A minibinder for the strand edge of an IPExxxVDY family protein

The edge of a β-sheet poses a twofold problem for a binder. Its backbone amides and carbonyls need partners to replace the water they give up, while the side chains beside them, some polar and some oily, need a surface that matches their shape and chemistry. The target here, an IPExxxVDY family protein from Catalimonadaceae, presents such an edge, flanked by loops and a short helix.

Target sequence: MTISRELQVSIPCDFDLLGIVTPAREYKLAWSLNQSLGLKLAKSQDLVINFVNDRCIIISNFVFATSHCTFRLLKNKALSGSASDFLLPELKNLDYFLLIKNESDTFELDSYVSRLPTIDAVQSFTTINVNNLDNKENLLF

Starting binder, 67 residues: ERERRRFFNGLEFEYKGGIWTLTVTNSKSGNPTTFYLSDSFIEKLIEKAPDEEELFEFLERFFRRLQ

Predicted structure:
């Protein structure tokens, strides 16, 4: 019987993901998000994502964490690794991701979605269904 | 123009609740993706486009590339 693990209602990727299109450099985008959304995104140590064939990629990120929420601004194009490597290659034309891992029951994603269009450093954005991603394991850091 | 909604070559451009959106349907999967356009981006596009037809052609080229 296939029971216990699959029947335990636990969501392994419990976060929201937004994709952002912009020509802005990451520090300008992070600053703009901080001012408009009331965040304190700060450059953090680069993420190293290892693959089974001894290949790795290095991804720039800005992080703001509280006791109940973590916000990450992730650059899709890798800083190093093979040429044209991306955090999510299936979405290679999205410049940045805003990943929101919320453990609070008062969080409302719509409050952020409604304010993003007013940010000059943002050209466009979309909400991403993580379950549809081929490479969602790259977001398990 | 008079309409707040336009369907063009598999794209749907709509103004609702003060926000411009563009919905692009993936030709392979048939799944739609909705992009929210910033105020500054749409203002620049309107300024650059010589007419409505060229505005929609640019939106099609730009956002299909994002699939």
């Amino acid at each position: 019987m296939t029971i216990s693990r699959e029947l335990q209602v636990s969501i392994p990727c419990d976060f929201d993901l937004l994709g952002i299109v912009t020509p802005a450099r990451e520090y300008k985008l992070a600053w703009s998000l901080n001012q408009s959304l009331g965040l304190k995104l700060a450059k953090s140590q680069d993420l190293v994502i290892n693959f089974v064939n001894d290949r790795c990629i290095i991804i720039s990120n800005f992080v703001f964490a509280t006791s109940h929420c973590t916000f990450r601004l992730l650059k899709n194009k890798a800083l190093s690794g093979s040429a044209s490597d991306f955090l999510l290659p299936e979405l290679k034309n999205l410049d940045y991701f805003l990943l929101i891992k919320n453990e609070s029951d008062t969080f409302e994603l719509d409050s952020y979605v409604s304010r993003l269009p007013t940010i000059d450093a943002v050209q466009s954005f979309t909400t991403i269904n993580v379950n549809n991603l081929d490479n969602k394991e790259n977001l398990l850091f | 123009e008079r309409e707040r909604r336009r369907f063009f070559n598999g794209l749907e451009f709509e103004y609702k609740g003060g926000i411009w959106t563009l919905t692009v349907t993936n030709s392979k999967s048939g799944n739609p993706t909705t992009f929210y356009l910033s105020d500054s981006f749409i203002e620049k596009l309107i300024e650059k486009a010589p007419d409505e037809e060229e505005l929609f052609e640019f939106l099609e080229r730009f956002f299909r590339r994002l699939q």

The structures are computed rather than measured, and so is every verdict on whether a replacement strengthens, weakens or maintains binding.

In the starting model, the binder's fourth strand and the following loop run along target residues Q123 to T126. Its first helix begins beside target P117 and D120, and its second reaches target V21, N93 and S124. Each mutant is made from the running best, initially the starting binder, and is compared with it.

1. The first mutant combines D39Y and I46V in the binder's first helix. D39 makes a backbone hydrogen bond with target P117, while I46 has no steady contact with the target. The mutant ranks about level with the start, which is retained. Y39 keeps the backbone bond and lays its ring against target P117 and T118, and binder F35 picks up target L94. Aromatic rings often pair well with proline, but the added contact brings no net gain in this combination.

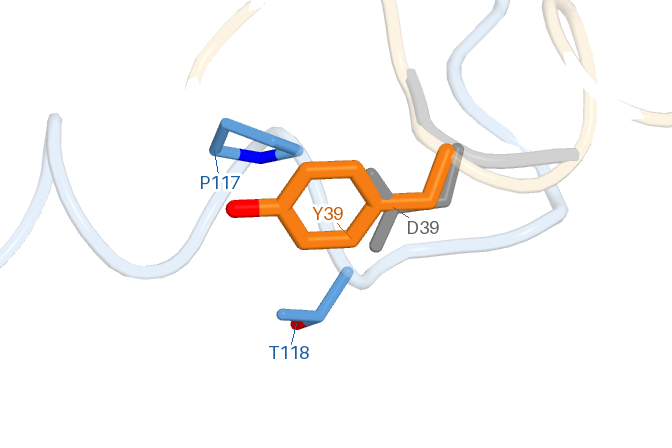
D39Y beside target P117 and T118, with the old side chain in gray, the new one in orange and the target's residues in blue. Here and below, any dashes link polar atoms that lie close in one sampled model; the text counts only contacts that most of the models share.

2. F41M and R65A alter one residue in each helix. F41 rests against target Q123, and R65 forms a backbone hydrogen bond to target N93. This pair ranks far lower and is discarded. No reliable bound arrangement emerges, so there are no new contacts to read. Flexible methionine may be a poor substitute for a flat ring, but the loss cannot be assigned to either replacement alone.

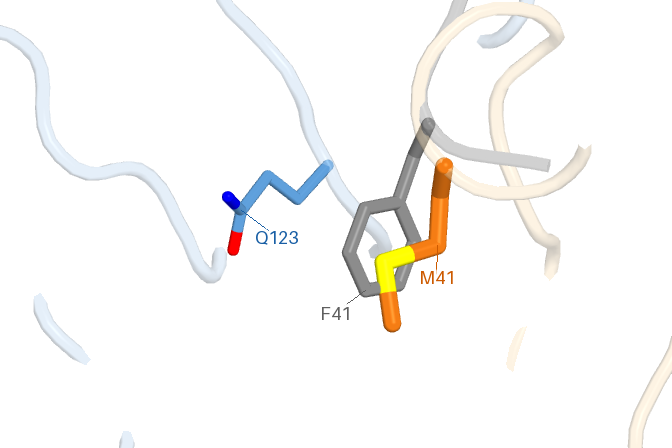
F41M and target Q123.

3. Y36V and S38V fall in the pairing strand and the loop after it. Y36 touches target F125 and pairs with its backbone, while S38 touches target P117 and Q123 and hydrogen-bonds to the backbone of target V122 and Q123. The ranking is essentially unchanged, and the start stays in place. Both valines keep the backbone-to-backbone bonds and contact target P117. The serine's other hydrogen bonds disappear, but V38 lies against target V122, and binder F35 and S40 gain contacts. Nonpolar packing may be offsetting the lost polar interactions.

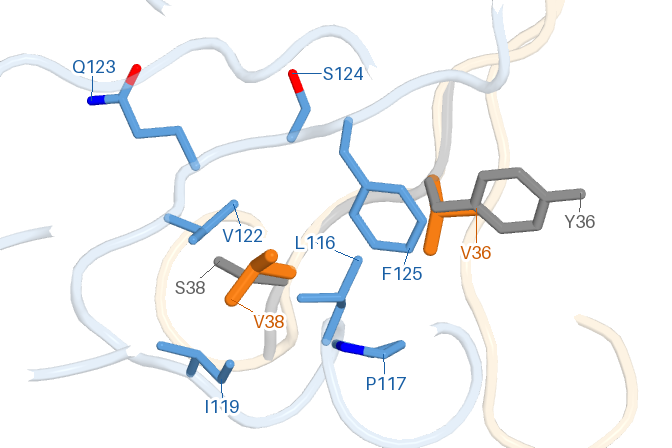
Y36V and S38V among target L116, P117, I119 and V122 to F125.

4. Y36Q and L66Q place glutamine where Y36 meets target F125 and where L66, in the second helix, meets target V21 and N93. The mutant falls far lower in rank and is set aside. Its position on the target cannot be modelled with confidence. Since the previous mutant tolerates valine at 36, tyrosine itself seems dispensable. A likelier difficulty is a polar amide facing a hydrophobic partner, at either position or both.

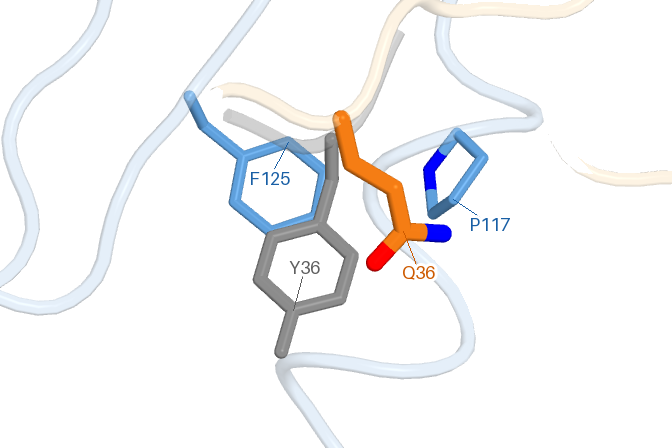
Y36Q near target P117 and F125.

5. F63Y adds a hydroxyl to a ring in the second helix that lies against target S124. It ranks higher and becomes the running best. Y63 preserves the packing and forms a hydrogen bond to that serine. The likely benefit is that a polar target group, previously met by a hydrocarbon ring, now has a partner.

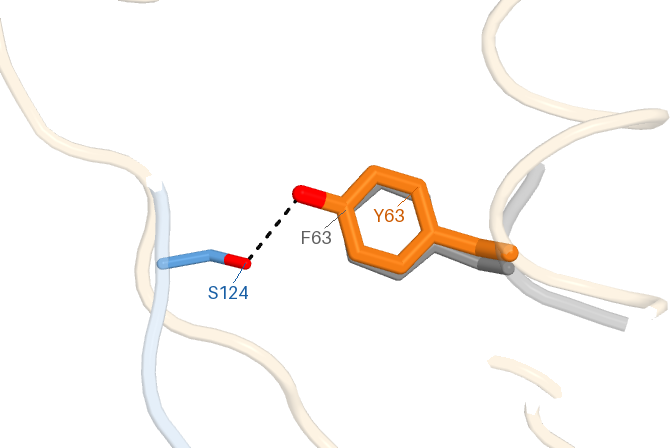
F63Y beside target S124.

6. D39Y returns, this time with F62Y. D39 has its backbone bond to target P117, and F62, in the second helix, touches target V21. Together they rank higher, and both are carried forward. Y39 again covers target P117 and T118. Y62 still meets target V21, and now both packs against and hydrogen-bonds to target Q123 and S124. Binder T33 and F35 gain contacts, while Y63 stops packing against target S124 and L66 against target N93. The neutral first mutant makes F62Y the more plausible source of the gain, although neither replacement is tested alone.

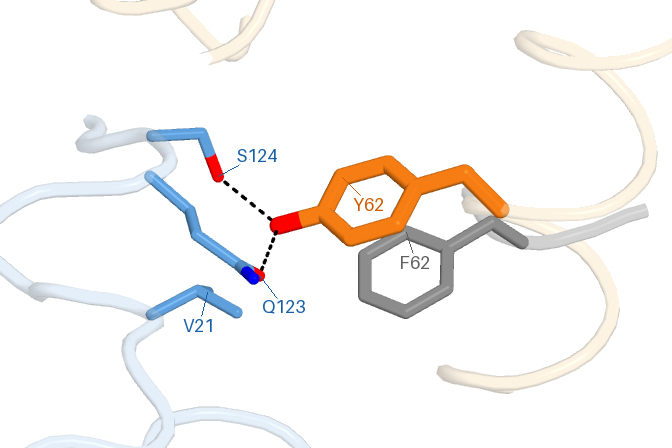
F62Y with target V21, Q123 and S124.

7. V24S, in the third strand, and K44E, in the first helix, replace residues that make no lasting contact with the target. The result ranks higher, so both enter the running best. Neither new side chain engages the target. Elsewhere, binder P32 settles against target L91 and T126, and binder T33 leaves target T126. A shift in the loop or the change in charge could contribute, but the contacts do not establish a cause.

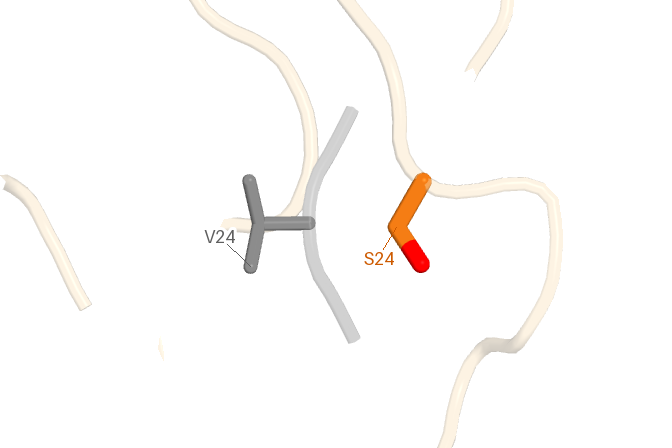
V24S, with no target residue close enough to be drawn.

8. T25P introduces proline at a loop position that does not steadily touch the target. The rank holds about even, and the running best keeps threonine. P25 also stays clear of the target. Proline restricts the backbone and removes an amide hydrogen, constraints this loop apparently accommodates.

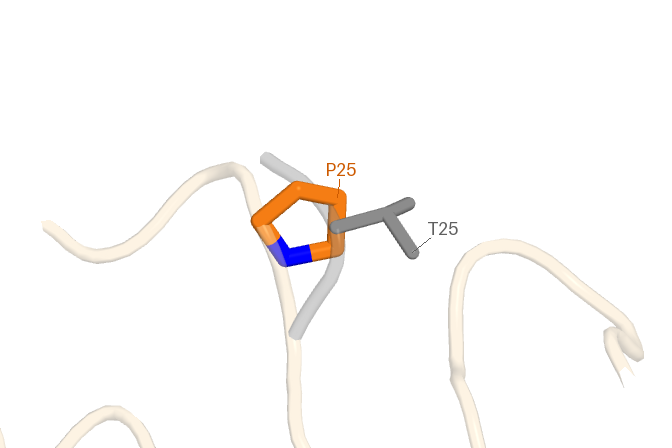
T25P, with no target residue within drawing range.

9. N31A and T34I lie just before and within the pairing strand. N31 grazes target L91, and T34 makes a backbone hydrogen bond to target T126. The mutant ranks much as the running best does and is not adopted. A31 has no steady contact, I34 retains the backbone bond, and binder S40 loses a hydrogen bond that it makes to target D120 in the running best. Isoleucine, β-branched like threonine, probably supports the same strand geometry.

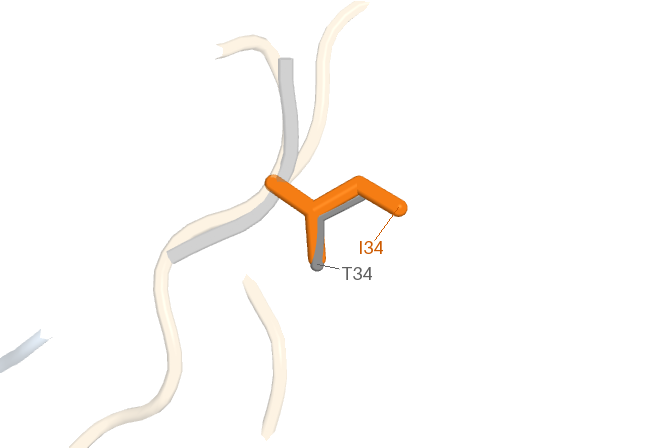
T34I, with no target residue near enough to appear.

10. T33D puts a negative charge in the loop leading into that strand, where T33 now lacks a steady target contact. No clear change in rank follows, and threonine stays. D33 finds no partner on the target either, so its carboxylate presumably remains in water at little cost.

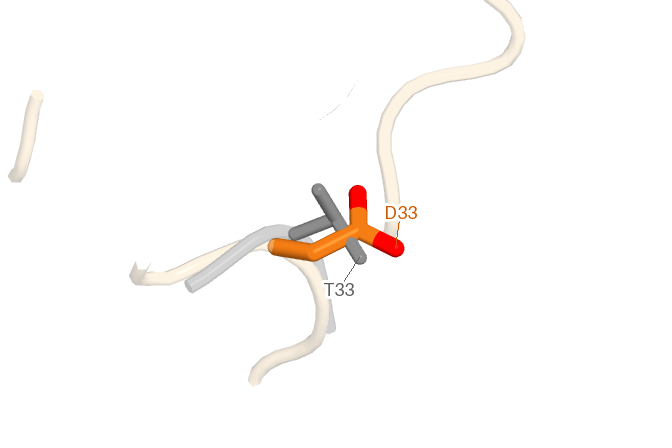
T33D, shown without target residues because none is close enough.

11. F35L and F41N remove aromatic rings from the pairing strand and the first helix. F35 lies against target L94 and T126, and F41 against target Q123. The combination ranks far lower and is dropped. L35 touches target S124 in place of its former partners. N41 still contacts target Q123 and even hydrogen-bonds to its backbone, but binder P32 loses target L91 and binder S40 loses target D120. The new bond seems unable to make up for the disturbed packing, though each replacement's share is unknown.

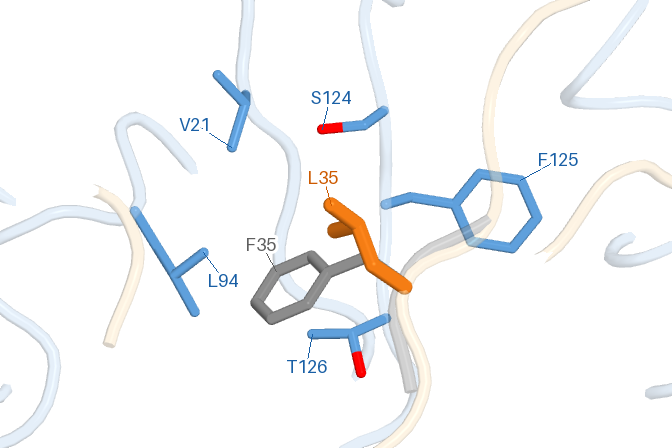
F35L amid target V21, L94, S124, F125 and T126.

12. F56M replaces a ring in the second helix that has no regular contact with the target. The mutant ranks neither clearly higher nor lower, leaving the running best as it is. M56 likewise makes no steady contact. Methionine may be hydrophobic enough to serve whatever role this position has within the binder.

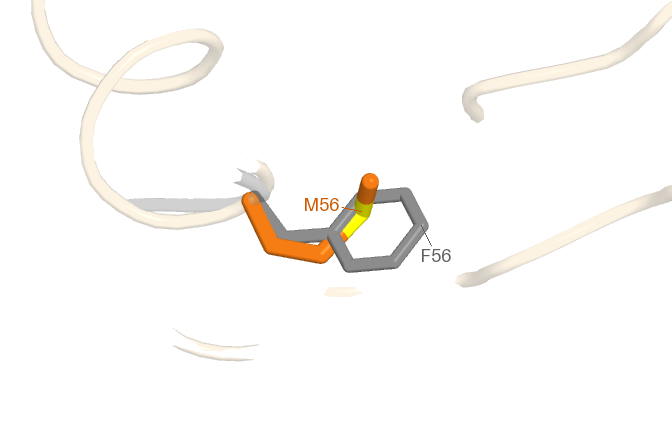
F56M, with no target residue close enough to show.

13. F41I exchanges the ring beside target Q123 for a branched aliphatic side chain. It ranks far lower, and F41 is kept. The prediction yields no trustworthy complex. This single replacement shows that position 41 is sensitive in its own right, in keeping with the mutants carrying methionine or asparagine there. Hydrophobicity alone appears insufficient, and the ring's size and flat face may be needed to meet the glutamine or to brace the binder's fold.

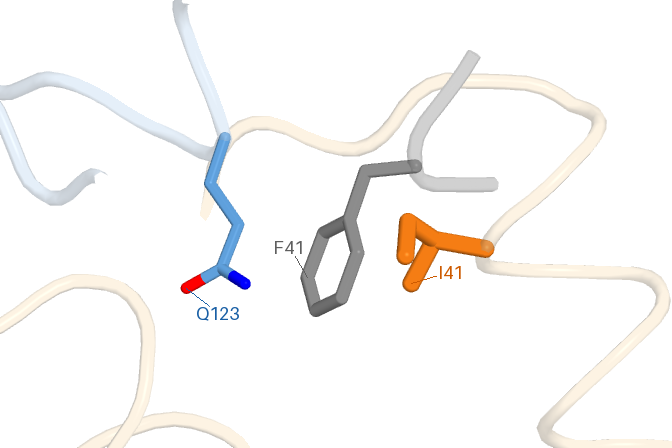
F41I, laid onto the earlier design's pose, beside target Q123.

14. R65Y changes the second-helix residue whose backbone hydrogen-bonds to target N93. The two designs rank about equally, so arginine remains. Y65 preserves that bond and adds packing and further hydrogen bonding with the same asparagine. The positive charge thus seems unnecessary, and the extra contacts bring no evident predicted benefit.

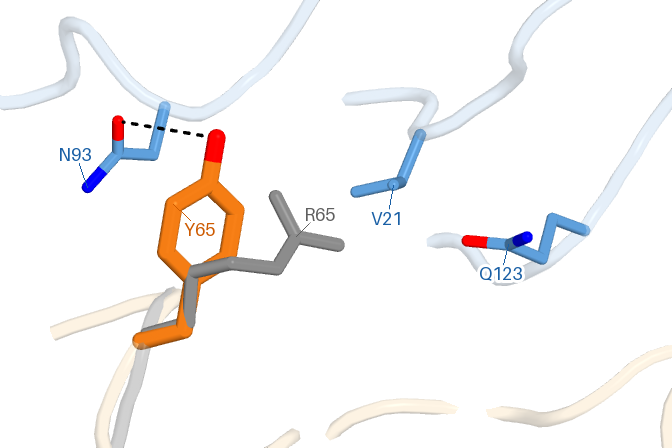
R65Y near target V21, N93 and Q123.

15. R65H and Q67N alter the binder's C-terminal end, where R65 has its backbone bond to target N93 and Q67 brushes the same residue. A far lower rank results, and neither is retained. H65 keeps the backbone bond, while N67 has no steady contact. Farther away, binder Y62 loses its hydrogen bond to target S124 as Y63 gains one, binder P32 releases target L91 and T126, and binder T33 and F35 gain contacts. The interface appears to shift as a whole, but the contacts do not reveal which replacement is responsible.

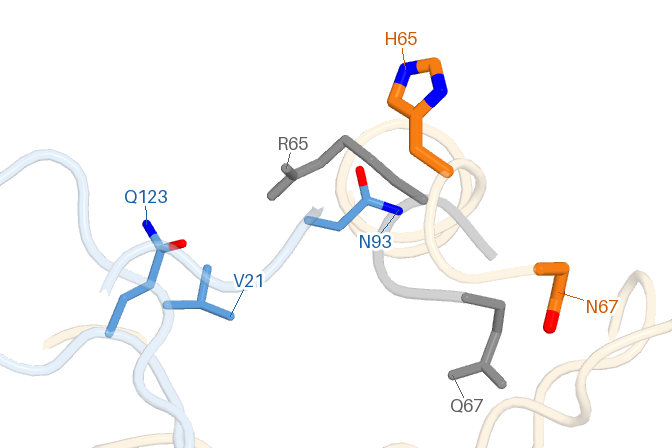
R65H and Q67N with target V21, N93 and Q123.

16. S40A and E57R change one position in each helix. S40 touches and hydrogen-bonds to target D120, whereas E57 has no steady target partner. The rank stays about the same, and the running best stands. A40 still touches target D120 without the hydrogen bond, and R57 remains out of contact. As the ninth mutant also suggests, that bond may be worth little, perhaps because water competes for it.

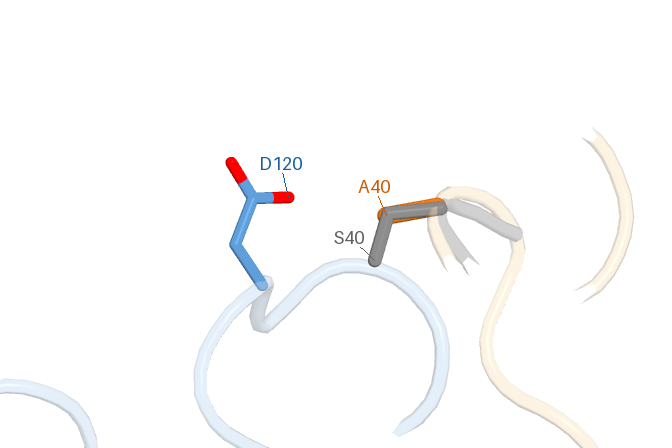
S40A beside target D120.

The best design overall is the seventh mutant, which carries V24S, D39Y, K44E, F62Y and F63Y. It ranks far higher than the start, and its interface is predicted with confidence.

Final binder: ERERRRFFNGLEFEYKGGIWTLTSTNSKSGNPTTFYLSYSFIEELIEKAPDEEELFEFLERYYRRLQ

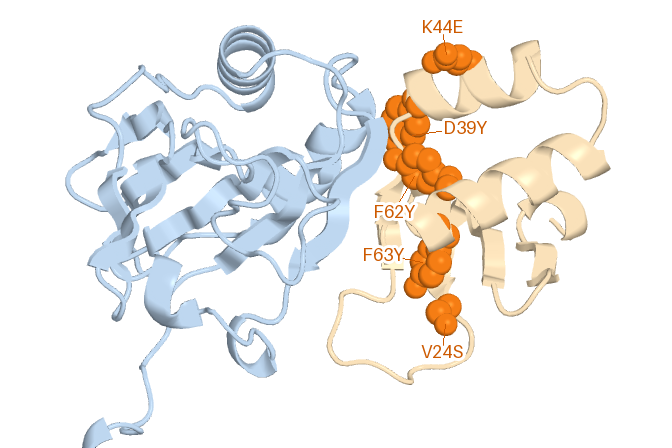
The final complex, with the target in pale blue, the binder in pale orange and the side chains that differ from the start as orange spheres.

For this target, the predictions favor backbone pairing from binder positions 34, 36 and 38 to target T126, F125 and Q123, extended by backbone bonds from 39 to target P117 and from 65 to target N93. These positions allow some freedom of side chain: isoleucine at 34, valines at 36 and 38 together, and tyrosine at 39 or 65 are all accommodated.

Around that pairing, the clearest predicted requirement is phenylalanine at binder 41, against target Q123. Tyrosines at 62 and 63 suit the polar patch at target Q123 and S124. F63Y is the only gain traced to a single replacement, yet in the final model it is Y62 that holds the hydrogen bonds. Binder I19, P32, F35 and L66 supply nonpolar packing against target P117, L91, L94 and V21, respectively. S24 and E44 are favored as a pair, for reasons that remain unclear.

The predictions argue against giving up the ring at 41 and, on the weaker evidence of paired replacements, against shrinking F35, placing glutamine at 36 and 66, or combining histidine at 65 with asparagine at 67. They favor hydrogen-bonding groups added where the surrounding packing is preserved, and give little reward for extra contact alone.